Side-chain changes in a minibinder for molybdenum cofactor guanylyltransferase

The target was molybdenum cofactor guanylyltransferase from a Gammaproteobacteria bacterium: MKPTEITGLILAGGRGTRIGGRDKGLVNLHGVPLVSHVADRIRPHVEGLLVSCNRNETSYAKLGFDTVIDHTADFAGPLAGIDASVERVHTPCVFCCPCDMPFIPDDVVPRLHAALTPGRDVVYVHDGERAQPLVCLIRTRAIRSIRPYLDGGGRSVLGWMDDIAAAELRWQNAAGNDGPFVNLNRPEDFMP

The starting binder had 64 residues: MSRKELEEQYEMYFSHYKHAVEGLKFTQANPRLSEGKKKRFREYFRSYIAILERKLRRLAEALA

The site included a target helix bearing His37, Asp40 and Arg41, and loops around His30, Phe103 and Asp178. Against it lay the binder's two helices and their connecting loop. All structures and binding effects were computed, and none was tested experimentally. Each candidate was made from, and compared with, the best design so far, called the template.

Candidate 1. In Gly23Leu + Tyr48Glu, the glycine had only grazed target His30, while the tyrosine had packed against target His37 and Asp40 and hydrogen-bonded to the latter. The result was a large predicted loss, with no reliable binding pose. Placing a carboxylate near Asp40 may have caused repulsion, although the leucine could also have contributed.

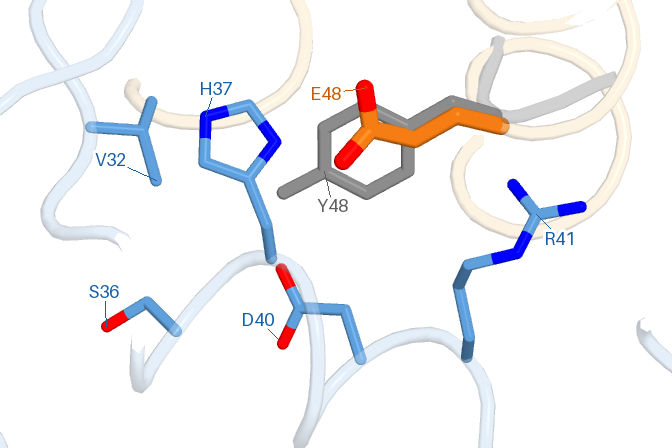
Tyr48Glu superimposed on the template's pose near target His37 and Asp40, with the old side chain gray, the new one orange and target residues blue. These views use one predicted model apiece and draw its polar contacts as dashes; the description keeps to bonds found in a majority of the models.

Candidate 2. Arg40Tyr replaced a second-helix arginine that lay against target Asp178 and hydrogen-bonded to its backbone. This was predicted to be very harmful. The tyrosine packed against target Phe103 and Asp178 but lacked the hydrogen bond. Removing a flexible, positively charged side chain from beside an acidic residue probably outweighed the new packing.

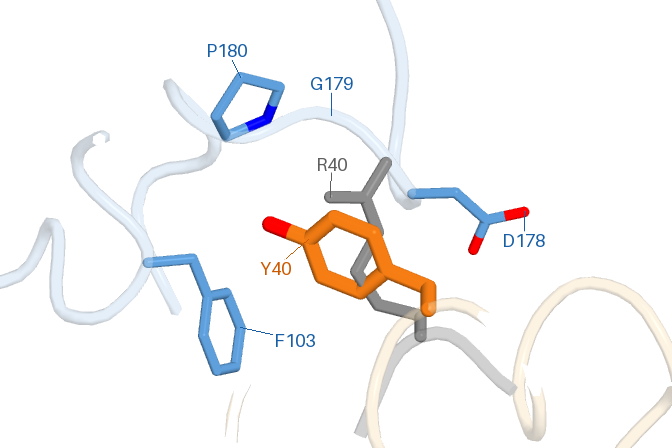
Arg40Tyr with target Phe103, Asp178, Gly179 and Pro180.

Candidate 3. Gly23Ala + Tyr44Arg altered the glycine near target His30 and a tyrosine that hydrogen-bonded to target His37 while resting on His37, Arg41 and Phe103. A large loss was predicted, and the binder could not be placed with confidence. Arginine may have been repelled by target Arg41, but its effect could not be separated from the alanine's.

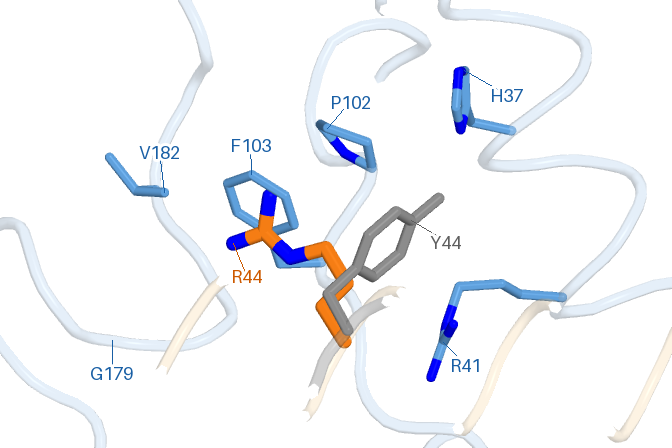
Tyr44Arg superimposed on the template's pose near target His37, Arg41 and Phe103.

Candidate 4. Tyr44His put a different side chain among the same target residues, His37, Arg41 and Phe103. It brought a predicted gain and became the template. The histidine kept the hydrogen bond to target His37, added bonds to Arg41 and the Pro102 backbone, and packed against His37, Pro102 and Phe103. Its compact ring, able both to donate and to accept hydrogen bonds, apparently suited this partly polar spot. Binder Arg40 also gained packing against target Phe103 and Gly179.

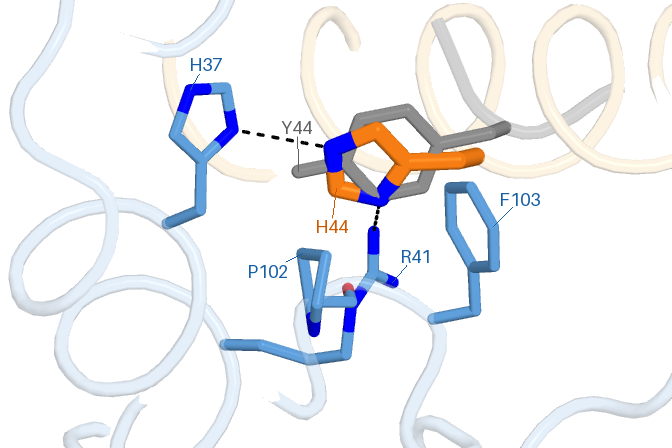
Tyr44His with target His37, Arg41, Pro102 and Phe103.

Candidate 5. His16Arg + Tyr48Trp changed two residues hydrogen-bonded to target Asp40; the histidine also touched target Val32, and the tyrosine His37 and Asp40. The pair was predicted to be harmless but no better, so the template stood. Arg16 formed a salt bridge with Asp40, and Trp48 preserved the tyrosine's contacts while reaching Val32. Lost packing by binder Tyr13 and Ile51 may have offset these additions.

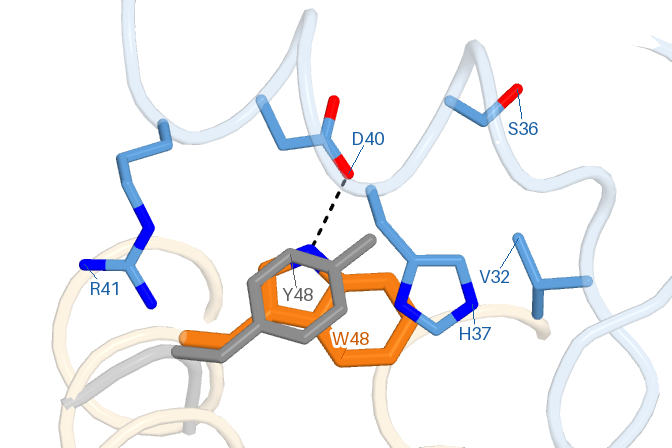
Tyr48Trp with target Val32, His37 and Asp40.

Candidate 6. In Leu33His + Arg40His, the loop leucine had only brushed target Glu188 and Asp189. The arginine had packed against target Phe103, Gly179 and Pro180 and bonded to the Asp178 backbone. A predicted loss followed. His33 remained peripheral, and His40 kept the arginine's contacts, but binder Tyr13 and His16 lost hydrogen bonds to the target helix. Histidine is mostly uncharged at neutral pH, so weaker attraction to Asp178 was one possible cause.

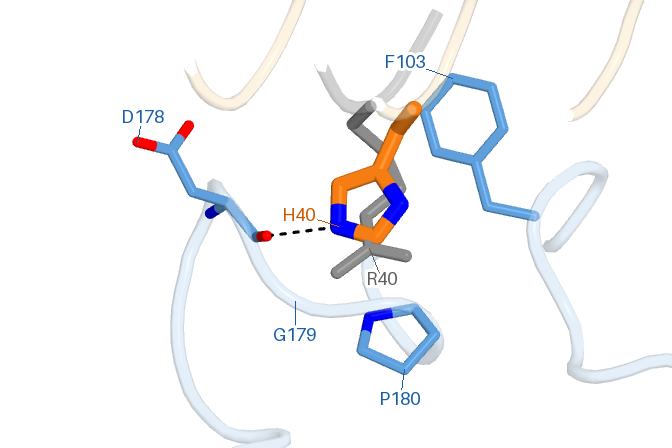
Arg40His with target Phe103, Asp178, Gly179 and Pro180.

Candidate 7. Arg32Tyr + Arg40His replaced a loop arginine lying on target Glu188 and Met191, together with the arginine beside target Phe103 and Asp178. The predicted loss was large. Both new residues retained the old contacts, so local packing did not explain it. Removing two positive charges near acidic target loops may have mattered, though neither mutation was tried alone.

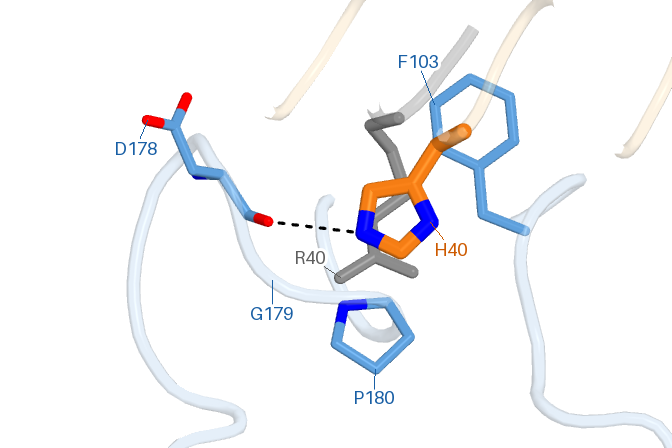
Arg40His beside target Phe103 and the Asp178 to Pro180 loop.

Candidate 8. Gly23Gln + Phe41Asp changed the glycine near target His30 and a phenylalanine nestled against target Leu29, Phe103 and Leu184. The combination was predicted to be severely harmful and gave no dependable pose. Burying a carboxylate among hydrophobic groups is costly, which made Asp41 a plausible cause. However, every candidate that replaced Gly23 had lost its pose, so glutamine also remained suspect.

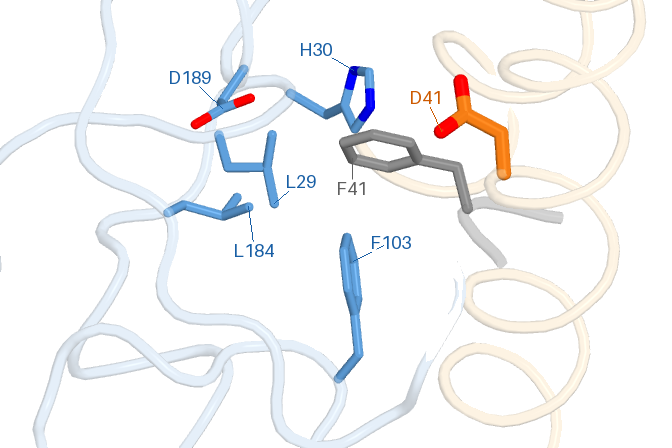
Phe41Asp with target Leu29, Phe103 and Leu184.

Candidate 9. Tyr48Glu, now alone, removed the ring that lay on target His37 and Asp40 and hydrogen-bonded to Asp40. It produced a large predicted loss. The glutamate bonded to His37 but brought its negative charge close to that of Asp40. Repulsion and lost aromatic packing were the likely reasons, consistent with the tolerance of tryptophan here in candidate 5.

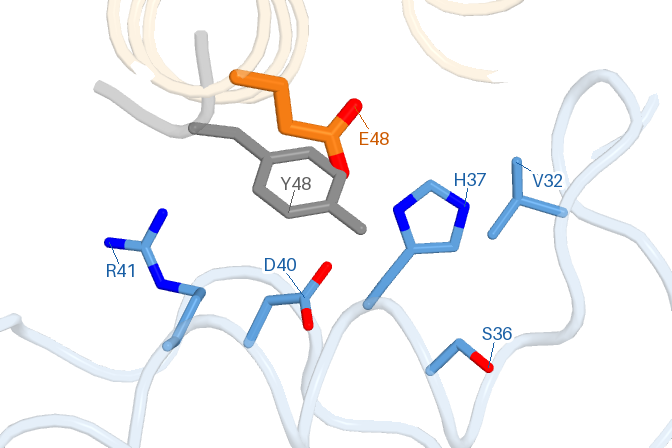
Tyr48Glu with target His37, Asp40 and Arg41.

Candidate 10. In Gly36Tyr + Lys37His, the glycine had scarcely reached target Asp178. The lysine had formed a salt bridge with target Asp189 and hydrogen bonds to Asp178 and the Asn177 backbone. Predicted binding was essentially unchanged, and the template was kept. Binder His37 gave up those interactions and packed against target Phe190, while Tyr36 bonded to the backbone of target Asn177 and Asp178. One change may have compensated for the other.

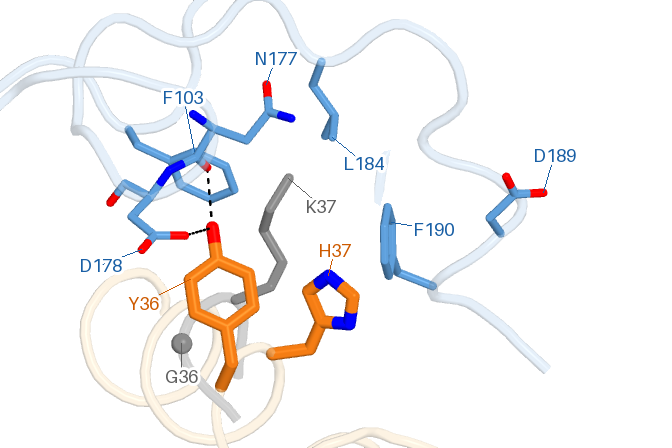
Gly36Tyr + Lys37His with target Asn177, Asp178, Asp189 and Phe190.

Candidate 11. Arg32Lys + Ile51Tyr replaced the arginine on target Glu188 and Met191 and an isoleucine that touched target Arg41. The pair was predicted to be helpful and was carried forward as the template. Lys32 kept a positive charge but only skimmed Glu188, and Tyr51 packed against target Asp40. Elsewhere, binder Met12, Thr27 and Ser34 engaged target Leu63, His30 and Asp178, respectively, while binder Tyr13 and His16 released Asp40. The benefit could not be assigned to either mutation alone.

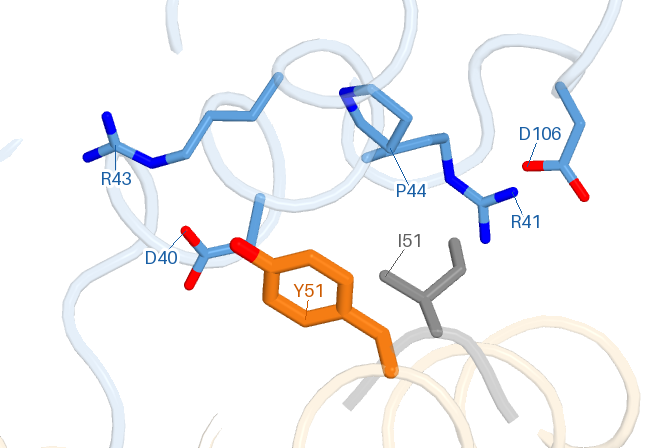
Ile51Tyr with target Asp40, Arg41, Arg43 and Pro44.

Candidate 12. Tyr51His changed the ring newly placed against target Asp40. It was predicted to be harmful. Histidine still packed against Asp40, so the contacts offered little explanation. Its smaller side chain may have covered this part of the target helix less well.

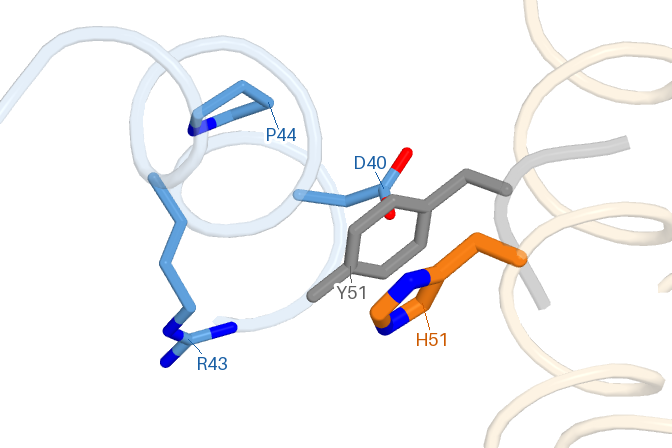
Tyr51His with target Asp40, Arg43 and Pro44.

Candidate 13. Met12Ile + Lys37Arg altered a methionine resting on target Leu63 and a lysine that touched target Phe103 and Asp178, hydrogen-bonded to Asn177 and paired with Asp189. The predicted effect was neutral, leaving the template in place. Ile12 lost Leu63 and only grazed target Lys62. Arg37 formed salt bridges with both aspartates but approached the positive target Arg186, so favorable and unfavorable changes may have cancelled.

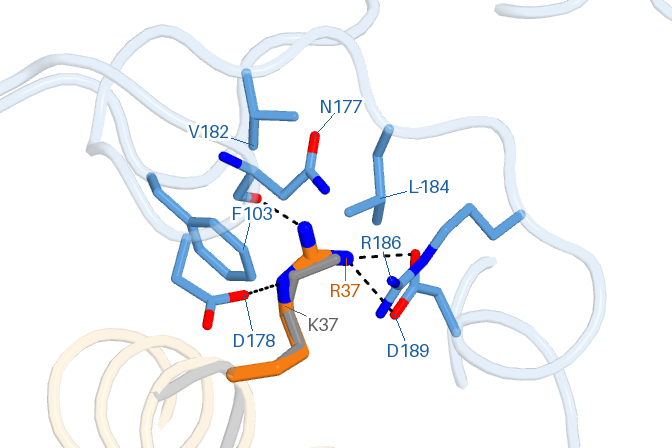
Lys37Arg with target Asn177, Asp178, Arg186 and Asp189.

Candidate 14. Ser34Ile + Arg40Leu replaced two hydrogen-bond partners of target Asp178; the arginine also packed against Phe103 and the stretch from Asp178 to Pro180. A large predicted loss resulted. Ile34 made no lasting contact, and Leu40 kept much of the packing without the hydrogen bond. Binder Asn30 and Leu33 also lost touch with target Glu188. Hydrophobic side chains seemed poor substitutes beside this acidic loop.

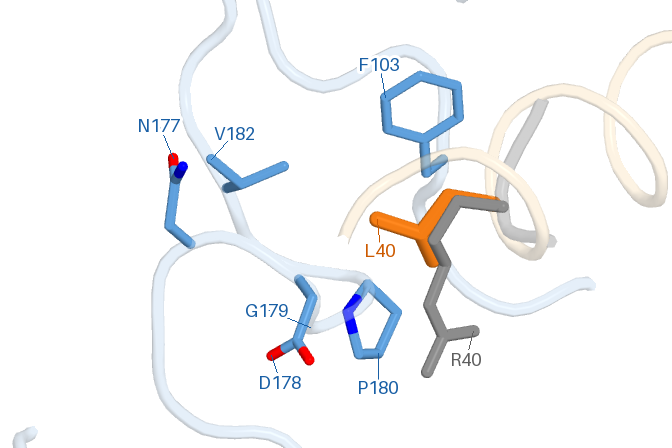
Arg40Leu with target Phe103, Asp178, Gly179 and Pro180.

Candidate 15. Tyr51Arg again replaced the tyrosine lying on target Asp40. It was predicted to be harmless, without an advantage, and tyrosine was retained. Arginine kept the packing and added a salt bridge and a bond to the Asp40 backbone. Its closeness to the like-charged target Arg41, and the loss of binder Tyr48's hydrogen bond to Asp40, may have balanced those interactions.

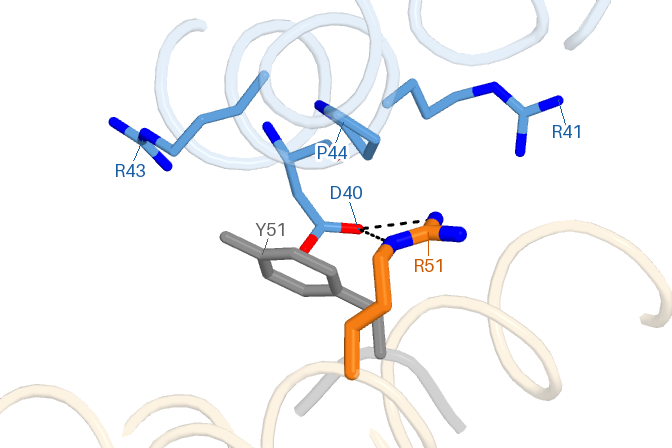
Tyr51Arg with target Asp40, Arg41 and Arg43.

Candidate 16. In His19Phe + His44Tyr, the first histidine had touched target Gly31. The second had packed against target His37 and Phe103 and bonded to His37, Arg41 and the Pro102 backbone. The predicted loss was large. Phe19 spread across target His30 to Val32, but Tyr44 kept only the His37 bond among its hydrogen bonds. This agreed with the preference for histidine in candidate 4, although Phe19 may have shared responsibility.

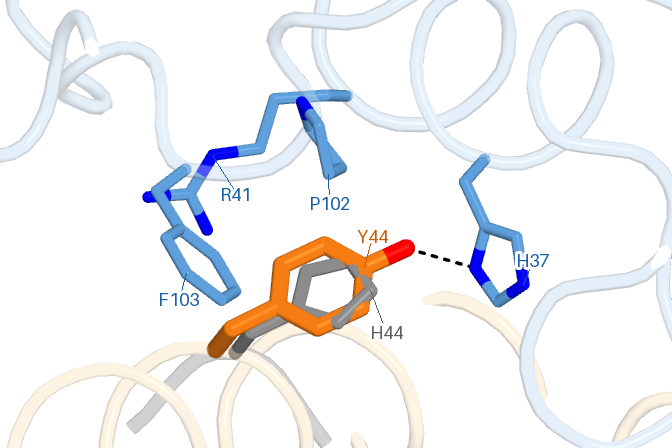
His44Tyr with target His37, Arg41, Pro102 and Phe103.

The best design was candidate 11, carrying Arg32Lys + Tyr44His + Ile51Tyr. It had a confidently modeled interface and a large predicted gain over the start: MSRKELEEQYEMYFSHYKHAVEGLKFTQANPKLSEGKKKRFREHFRSYIAYLERKLRRLAEALA

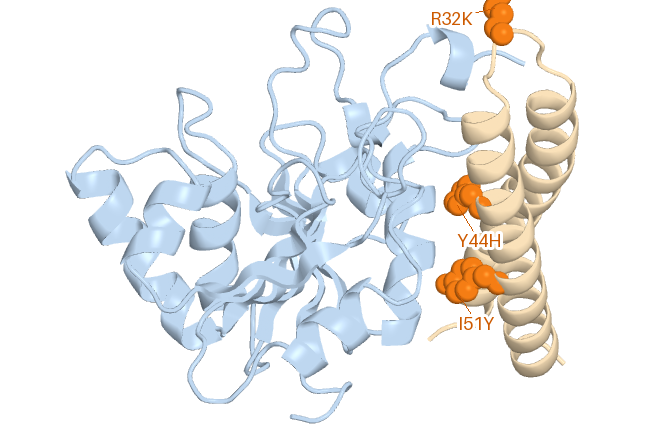
The final complex, with the target pale blue, the binder pale orange and side chains that differ from the start as orange spheres.

The predictions favored an interface carried mainly by the binder's second helix. They preferred arginine at position 40, beside target Phe103 and Asp178, and histidine at 44, bonded to target His37, Arg41 and Pro102. Position 48 suited an aromatic hydrogen-bond donor facing target Asp40, and at 51 tyrosine or arginine did better than histidine. Phe41 on the hydrophobic patch and the small Gly23 appeared worth keeping, though they were changed only in pairs. Position 37 tolerated more variety, also in paired changes.

The predictions argued against glutamate at 48, any of the tested replacements for Arg40 and, less directly, a charge at 41 or 44. Added salt bridges brought no net predicted gain in the candidates that also lost other contacts or brought like charges together.